The target is a Bacillota protein annotated as containing a transposase IS111A/IS1328/IS1533 N-terminal domain, and the sequence used may be only one domain of it. The site spans an arginine-bearing loop, adjoining strands and a helical face with both hydrophobic and charged side chains. The binder is an antibody Fv.

Target: MKYTQNKKILQVTEETLIIGVDIASEIHYARAFDYRGLEVGRLLKFSNDTEGFGQFTTWVGAIKEKKH

Starting design: VH: EVQLEESGGGLVTPGGSLRLSCAASGYTIRKFYSSWVRQTPEKRLEWVAFIPPNIGSTSYPDTVKGRFTISRDDAKNTLYLQMSSLQSEDTAMYYCTRDSVFGMEYWGRGTTLTVSS VL: QAVVTQESALTTSPGETVTLTCRSSTGAVADRYLANWVQEKPDHLFTGLIGATDTRFAGVPVRFSGSLIGGKAALTITGAQTEDEAIYFCALEHNYRYVFGGGTKLTVL

Here is the predicted structure of the unmutated complex.
């Protein structure tokens, strides 16, 4: 177990994508970063409803497609 | 295919108002970031309005804040720029853009605004 | 208020590699900005090339690439072609606000 987690940490690659989400009661924010910690896309502000989470899913998919 | 067509430009006297339209096709305008960008007679580009998808807040540079309003009509799939208190320095070719999460990707052909006495 | 600076003009030849740069008066591009690169051809034909500093838009030839060099955004054309003669603008973006550079006139002879 311990060695497996260390191997996963050591396998962070240039393809690693980090999504930070700031959750609030009515409005949420998302930012995306690459393995270097550099922002790789525009900030998304989205509503706390079906349309907003659909927008978030689309936003994540668009970033993932280009960044592999 | 993504296409953008601006319209509504013309000649206006200082202090006047005008609304530009940007008809969008090939995509759903509410789901994308959009901008208005102008090119001055000196060939400089200046961003003048930004609207994010969904419920994102609009954004403007200080030079036009309070005078210009970006909006969209989802039923017509159309972006607008409402301009008021127009001044001679607002004379430019105005372009709308369909932006991705990465930046300004597709540009329209532009529409000309001339503000002159 | 940020000032975004680009070379005024560059000349290259077909087959050569040329690099255009874009810098901010307020600091290194990597620290706070997403860089956009836009091509203008006659008559008022604007095309997005690169967004988020290094992401090529669909349909843009692979000879165009974006990167960071020494705290500046860079557009590199590897193997320039005569049709690449154009004006190239960068825009530096942070939190839904952006500033354009003055543009670089690229001549290919």
């Amino acid at each position: 177990m311990k060695y497996t987690q260390n191997k996963k940490i050591l396998q962070v690659t240039e393809e690693t994508l980090i999504i930070g989400v700031d959750i609030a009661s009515e409005i949420h924010y998302a930012r995306a970063f690459d393995y270097r910690g550099l922002e790789v896309g525009r900030l998304l502000k989205f509503s706390n409803d079906t349309e907003g989470f659909g927008q978030f899913t689309t936003w994540v998919g668009a970033i993932k497609e280009k960044k592999h | 295919e993504v296409q953008l067509e601006e319209s509504g430009g013309g000649l206006v006297t200082p202090g006047g108002s005008l609304r530009l339209s940007c008809a969008a096709s090939g995509y759903t305008i509410r789901k994308f970031y959009s901008s208005w960008v102008r090119q001055t007679p000196e060939k400089r580009l200046e961003w003048v309005a930004f609207i994010p998808p969904n419920i994102g807040s609009t954004s403007y540079p200080d030079t036009v804040k309070g005078r210009f309003t970006i909006s969209r009509d989802d039923a017509k799939n159309t972006l607008y720029l409402q301009m008021s208190s127009l001044q001679s320095e607002d004379t430019a070719m105005y372009y709308c853009t369909r932006d991705s999460v990465f930046g300004m990707e597709y540009w329209g052909r532009g529409t000309t605004l001339t503000v002159s006495s | 208020q940020a000032v975004v600076t680009q070379e005024s003009a560059l000349t290259t030849s077909p087959g050569e590699t040329v690099t255009l740069t874009c810098r901010s008066s307020t600091g290194a591009v990597a620290d706070r900005y997403l860089a956009n690169w836009v091509q203008e051809k006659p008559d008022h034909l604007f095309t997005g090339l690169i967004g988020a500093t290094d992401t090529r838009f669909a349909g843009v030839p692979v000879r165009f690439s974006g990167s960071l060099i020494g705290g500046k955004a860079a557009l590199t054309i590897t193997g320039a072609q005569t049709e690449d003669e154009a004006i190239y603008f960068c825009a530096l973006e942070h939190n839904y606000r952006y500033v354009f550079g003055g543009g670089t006139k690229l001549t290919v002879l």

All structures and binding changes described here come from computation, not from experiment. Heavy- and light-chain residues carry the prefixes H: and L:, and unprefixed residues belong to the target. Numbering runs sequentially along each chain rather than following an antibody scheme. Each step modifies the best design so far, called the parent, and is compared with it.

The first step combines H:Val101→Phe, L:Glu93→Phe and L:Tyr96→Phe. In CDR-H3, the valine packs against Gly41, Arg42, Trp59 and Ile63. In CDR-L3, the glutamate forms a salt bridge with Arg42 and the tyrosine hydrogen-bonds to the Leu43 backbone. The variant is expected to be a much weaker binder and cannot be placed reliably. Phenylalanine supplies neither polar interaction and may crowd the valine's space.

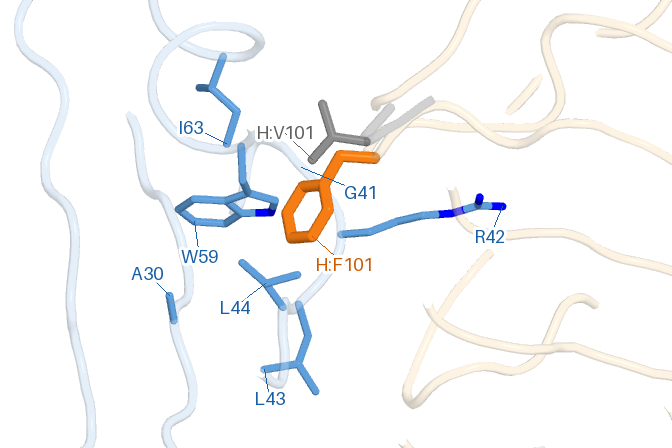
H:Val101→Phe on the parent's pose near Arg42, Trp59 and Ile63, with old side chains gray, new ones orange and target residues blue. Dashes in these pictures mark polar contacts in a single prediction; the discussion ignores those that don't recur across predictions.

Step 2 makes H:Arg30→Tyr, H:Lys31→Arg and H:Val101→Gly. The first two positions, in CDR-H1, provide a salt bridge to Glu51 and a backbone hydrogen bond to Gln55. A much weaker binder is expected, with no dependable pose. Losing both the charge pair and the valine's packing is a plausible cause.

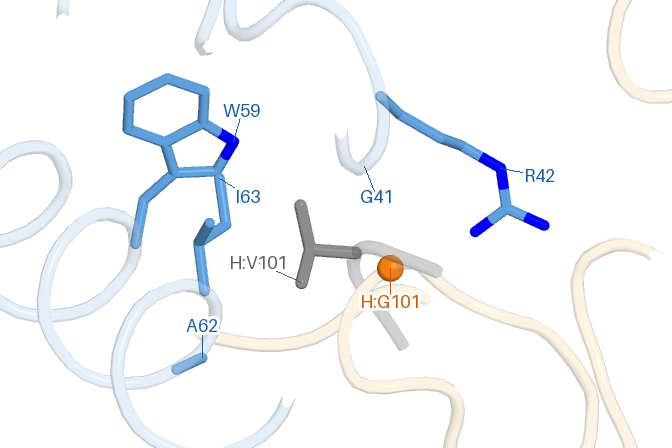
H:Val101→Gly beside Arg42, Trp59 and Ile63.

Step 3 introduces H:Tyr33→Trp, H:Asn54→Leu and L:Ala28→Asp. The tyrosine packs on Arg42 and hydrogen-bonds to Trp59 and the Leu43 backbone. The asparagine, in CDR-H2, contacts Ser47 and Gln55, while the alanine has no steady partner. This design is expected to be a stronger binder and becomes the parent. The tryptophan lies against Arg42, Leu44 and Trp59, the leucine meets Glu51 and Gln55, and the aspartate stays clear. L:Tyr96 also gains contacts with Arg42 and Lys45. Broader nonpolar packing may outweigh the lost hydrogen bonds.

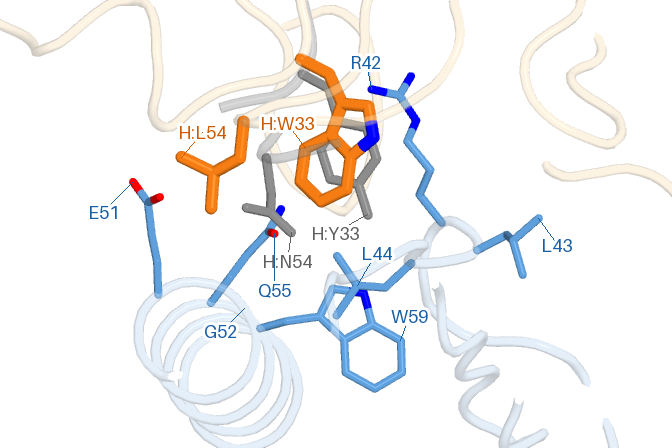
H:Tyr33→Trp and H:Asn54→Leu among Arg42, Leu44, Glu51, Gln55 and Trp59.

In step 4, H:Ile55→Thr accompanies L:Phe57→Tyr and L:Tyr96→Thr. The isoleucine rests on Ser47, the phenylalanine grazes Lys66, and the tyrosine hydrogen-bonds to the backbones of Leu43 and Lys45. The result is expected to be a far weaker binder, and its placement is uncertain. Threonine is probably too short to span the strand as tyrosine does.

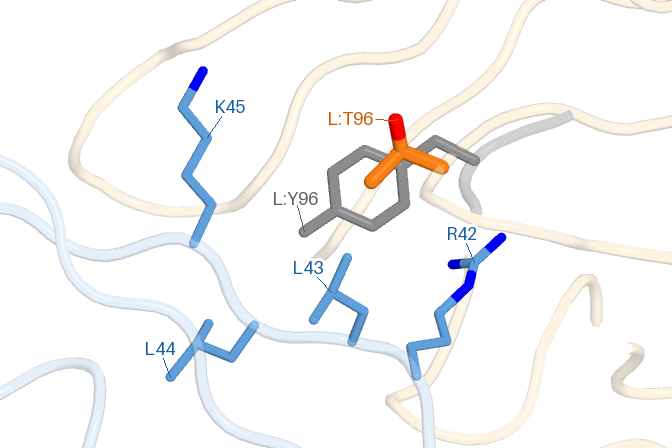
L:Tyr96→Thr beside Arg42, Leu43 and Lys45.

Step 5 pairs H:Arg30→Gly, at the Glu51 salt bridge, with L:Tyr96→Phe, at the strand backbone. It is expected to yield a much weaker binder. The glycine makes no lasting contact, and the phenylalanine packs on Tyr29 and Leu43 without hydrogen bonding. Either lost polar anchor could be responsible.

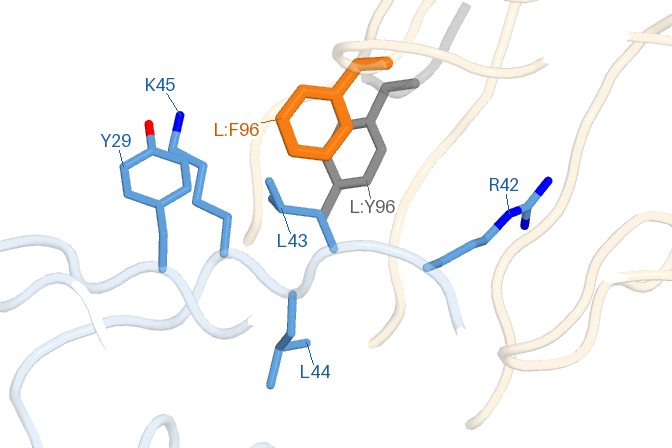
L:Tyr96→Phe near Tyr29, Leu43 and Lys45.

Step 6 makes H:Val101→Thr, where valine touches Trp59, Ala62 and Ile63, and L:Asn95→Asp, where asparagine hydrogen-bonds to Arg31. A stronger binder is expected, and both substitutions are carried forward. Threonine, shaped like valine, keeps the Trp59 and Ile63 contacts and the backbone hydrogen bond with Arg42. Aspartate forms a salt bridge with Arg31 and packs on Leu43, so better charge matching is a likely contributor.

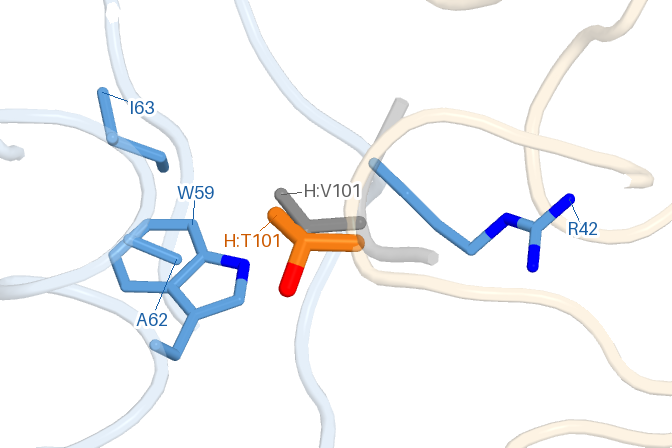
H:Val101→Thr with Arg42, Trp59, Ala62 and Ile63.

Step 7 brings together H:Lys31→His, H:Leu54→Ile and H:Gly103→Arg. The leucine packs on Glu51 and Gln55, while the lysine and glycine only brush Gln55 and Arg42, respectively. This variant is expected to be a much weaker binder and has no well-defined pose. A bulky cation beside Arg42 may cause both crowding and repulsion.

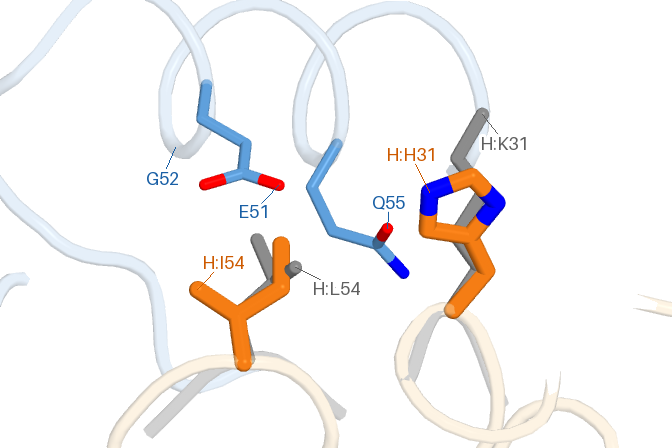
H:Leu54→Ile and H:Lys31→His on the parent's pose near Glu51 and Gln55.

Step 8 applies L:Tyr96→Gly and L:Tyr98→Ala to the strand-binding tyrosine and a neighbor that hydrogen-bonds to Arg42. The expectation is a far weaker binder. Neither replacement holds a contact, and the pose shifts, pulling H:Trp33 off Leu44 and H:Leu54 off Glu51. CDR-L3 thus appears to help position the whole Fv.

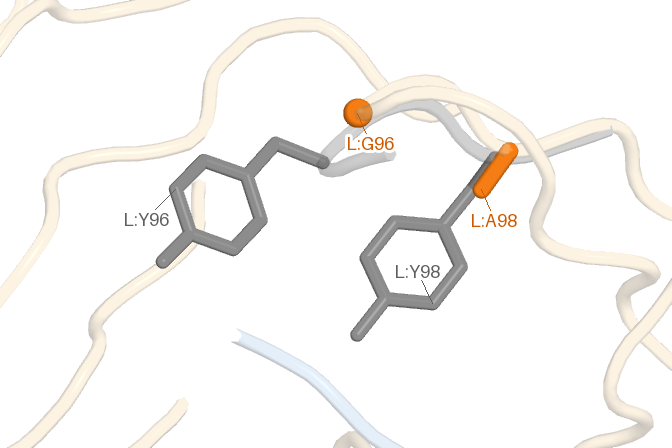
L:Tyr96→Gly and L:Tyr98→Ala, with the parent overlaid on the variant's pose and no target residues drawn.

In step 9, H:Phe50→Trp and H:Gly103→Leu alter one residue that packs on Arg42 and another that skims it. The pair is expected to give a much weaker binder, for which no convincing complex emerges. Both add bulk around Arg42, where room may be scarce.

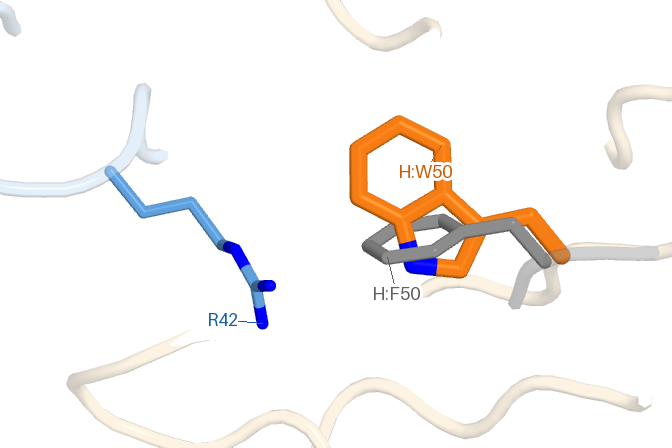
H:Phe50→Trp on the parent's pose beside Arg42.

Step 10 combines H:Thr101→Ser, against Trp59 and Ile63, with L:Tyr96→Ile, along Arg42, Leu43 and Lys45. A far weaker binder is expected, and the binding mode is unresolved. Serine lacks a methyl group for packing and isoleucine lacks a hydrogen-bonding side chain, so both may contribute.

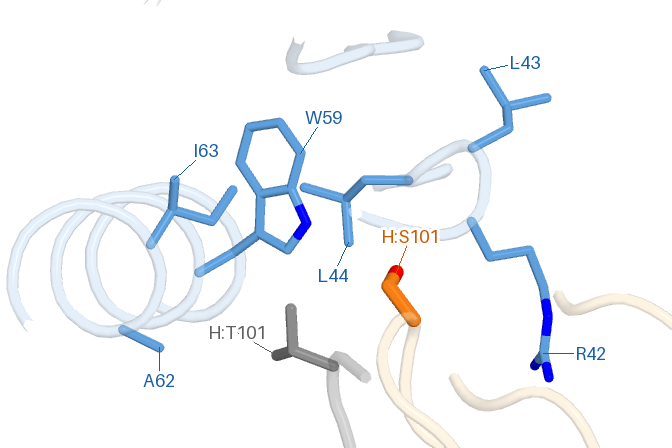
H:Thr101→Ser near Arg42, Trp59 and Ile63.

Step 11 makes L:Arg56→Met, L:Asp95→Leu and L:Tyr96→His. These positions hold Lys66, Arg31 and the Arg42–Lys45 stretch, respectively. The design is expected to be a much weaker binder. Methionine preserves the backbone hydrogen bond to Lys66, but leucine gives up the Arg31 salt bridge and histidine reaches only Leu43. The CDR-L3 losses are therefore the likelier cause.

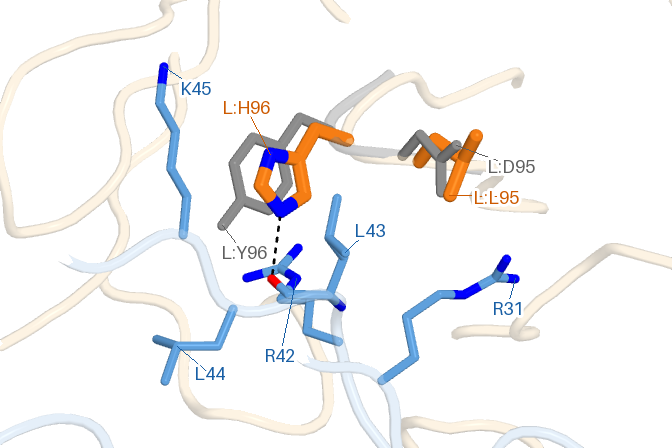
L:Tyr96→His and L:Asp95→Leu near Arg31, Leu43 and Lys45.

Step 12 joins H:Trp33→Tyr, facing Arg42, Leu44 and Trp59, with L:Leu34→Thr, facing Glu39 and Gly41 from CDR-L1. The variant is expected to be a far weaker binder and lacks a credible pose. Both replacements shrink the packing surface, although the starting design accommodates tyrosine at this position.

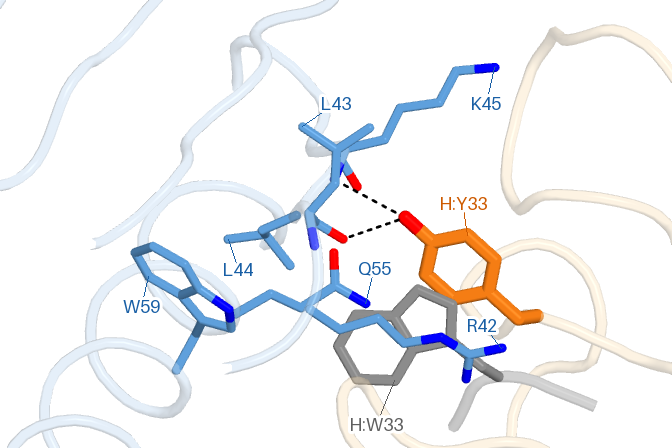
H:Trp33→Tyr among Arg42, Leu44 and Trp59.

Step 13 introduces H:Pro52→Asp and L:Tyr98→Leu. The proline has no steady contact, and the tyrosine hydrogen-bonds to Arg42. This variant is expected to be a stronger binder and replaces the parent. The aspartate just reaches Lys45, the leucine sits clear of the target, and H:Ile55 gains packing on Phe46. L:Tyr96 loses its hydrogen bond to Lys45. Negative charge near that lysine may help, but the contacts do not clearly explain the gain.

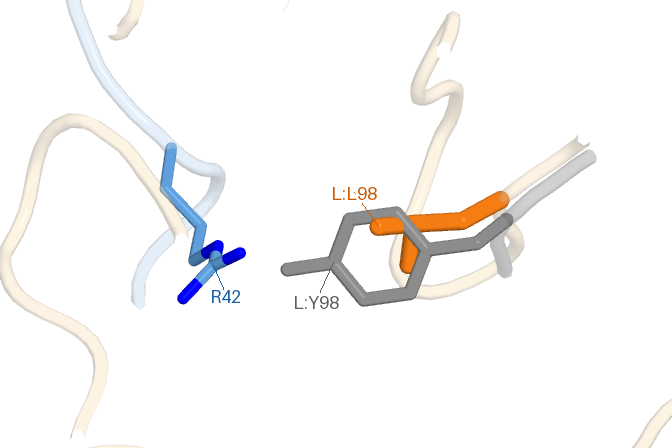
L:Tyr98→Leu beside Arg42.

Step 14 makes H:Ser57→Asp, at marginal contact with Lys45, and H:Thr101→Val, against Trp59 and Ile63. An equally strong binder, more or less, is expected, and the parent is retained. Aspartate forms a salt bridge with Lys45, while valine adds packing on Gly41 and Arg42. The cost of desolvating the charges may offset the new bridge.

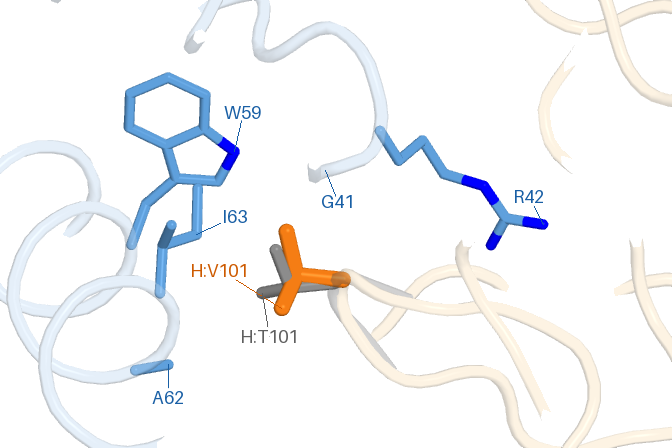
H:Thr101→Val with Gly41, Arg42, Trp59 and Ile63.

In step 15, H:Phe50→Tyr changes a ring that packs on Arg42, and L:Phe57→Lys changes one with no stable target contact. The outcome is expected to be a much weaker binder, without a trustworthy pose. The added hydroxyl may not fit beside Arg42, or the lysine may disfavor an already cationic surface.

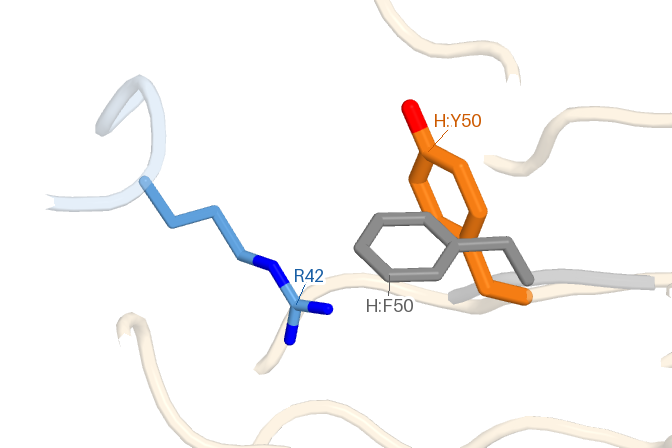
H:Phe50→Tyr on the parent's pose beside Arg42.

Step 16 pairs H:Phe102→Trp with L:Leu34→Ile. The phenylalanine lies on Ala62, Ile63 and Lys66, and the leucine on Glu39 and Gly41. A far weaker binder is expected. Tryptophan adds a Gly41 contact, but isoleucine loses Glu39, H:Thr101 leaves Trp59, and L:Asp54 switches its salt bridge from Lys67 to Lys66. The altered shapes seem to disturb neighboring contacts.

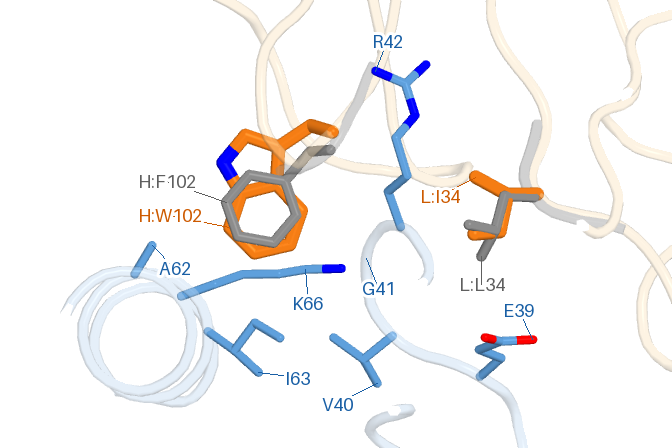
H:Phe102→Trp and L:Leu34→Ile near Glu39, Gly41, Ile63 and Lys66.

Step 17 applies H:Gly103→His, at the edge of Arg42, and L:Asp54→Glu, at the CDR-L2 salt bridge with Lys67. The design is expected to be a much weaker binder and cannot be positioned with confidence. Charge is essentially conserved, which points to side-chain size at one or both positions.

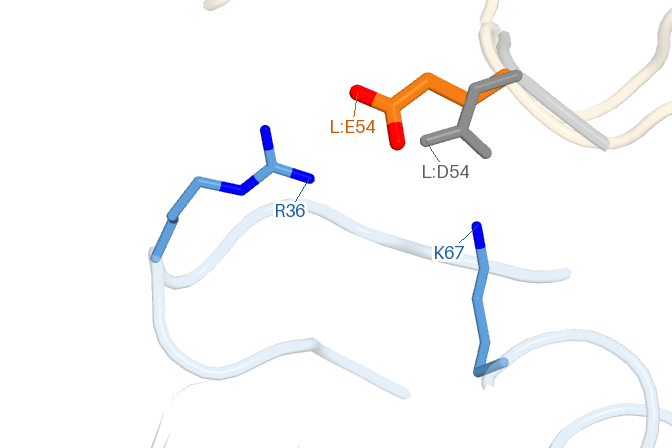
L:Asp54→Glu on the parent's pose near Arg36 and Lys67.

Step 18 combines H:Lys31→Leu, in slight contact with Gln55, and H:Thr101→Val, against Trp59 and Ile63. The variant is expected to be a comparable binder, so the parent stands. Leucine finds no steady partner, and valine again adds packing on Gly41 and Arg42. Together with step 14, this suggests that valine and threonine are interchangeable here and that the gain in step 6 owes more to L:Asp95.

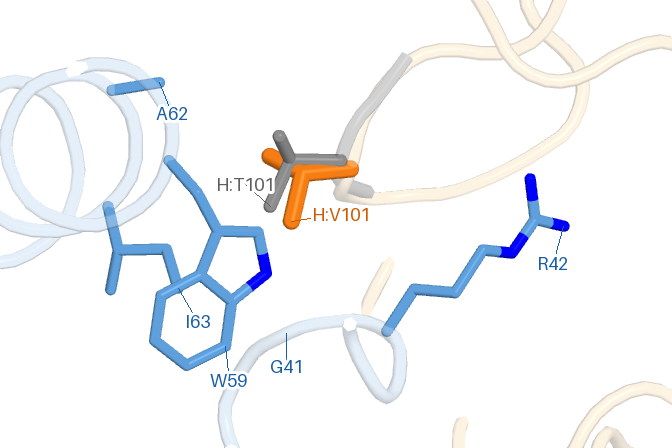
H:Thr101→Val among Gly41, Arg42, Trp59 and Ile63.

The best design overall comes from step 13 and carries H:Tyr33→Trp, H:Pro52→Asp, H:Asn54→Leu, H:Val101→Thr, L:Ala28→Asp, L:Asn95→Asp and L:Tyr98→Leu. It is expected to be a much stronger binder than the starting design, although confidence in its modelled interface is only moderate.

Final design: VH: EVQLEESGGGLVTPGGSLRLSCAASGYTIRKFWSSWVRQTPEKRLEWVAFIDPLIGSTSYPDTVKGRFTISRDDAKNTLYLQMSSLQSEDTAMYYCTRDSTFGMEYWGRGTTLTVSS VL: QAVVTQESALTTSPGETVTLTCRSSTGDVADRYLANWVQEKPDHLFTGLIGATDTRFAGVPVRFSGSLIGGKAALTITGAQTEDEAIYFCALEHDYRLVFGGGTKLTVL

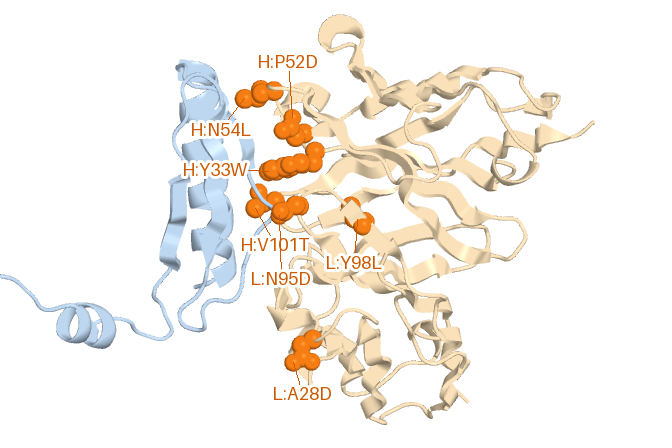
The final complex, with the target pale blue, the binder pale orange and side chains that differ from the start as orange spheres.

Because substitutions are made in groups, the preferences of individual positions remain inferences. The predictions favor a binder that encloses Arg42 with the acids H:Asp99 and L:Glu93, the rings of H:Trp33 and H:Phe50, and backbone hydrogen bonds from CDR-H3. They favor a small β-branched residue at H:101 against Trp59 and Ile63, phenylalanine at H:102 on the same helix, and aliphatic packing from H:Leu54, H:Ile55 and L:Leu34. Along the strand they favor tyrosine at L:96, where every variant with a replacement is expected to be a much weaker binder. Around the rim they favor complementary charges: L:Asp95 for Arg31, L:Asp54 for Lys67 and H:Arg30 for Glu51. They argue against removing these anchors, enlarging H:Phe50 or H:Gly103 beside Arg42, or assuming that an extra contact or a conservative swap will improve the fit.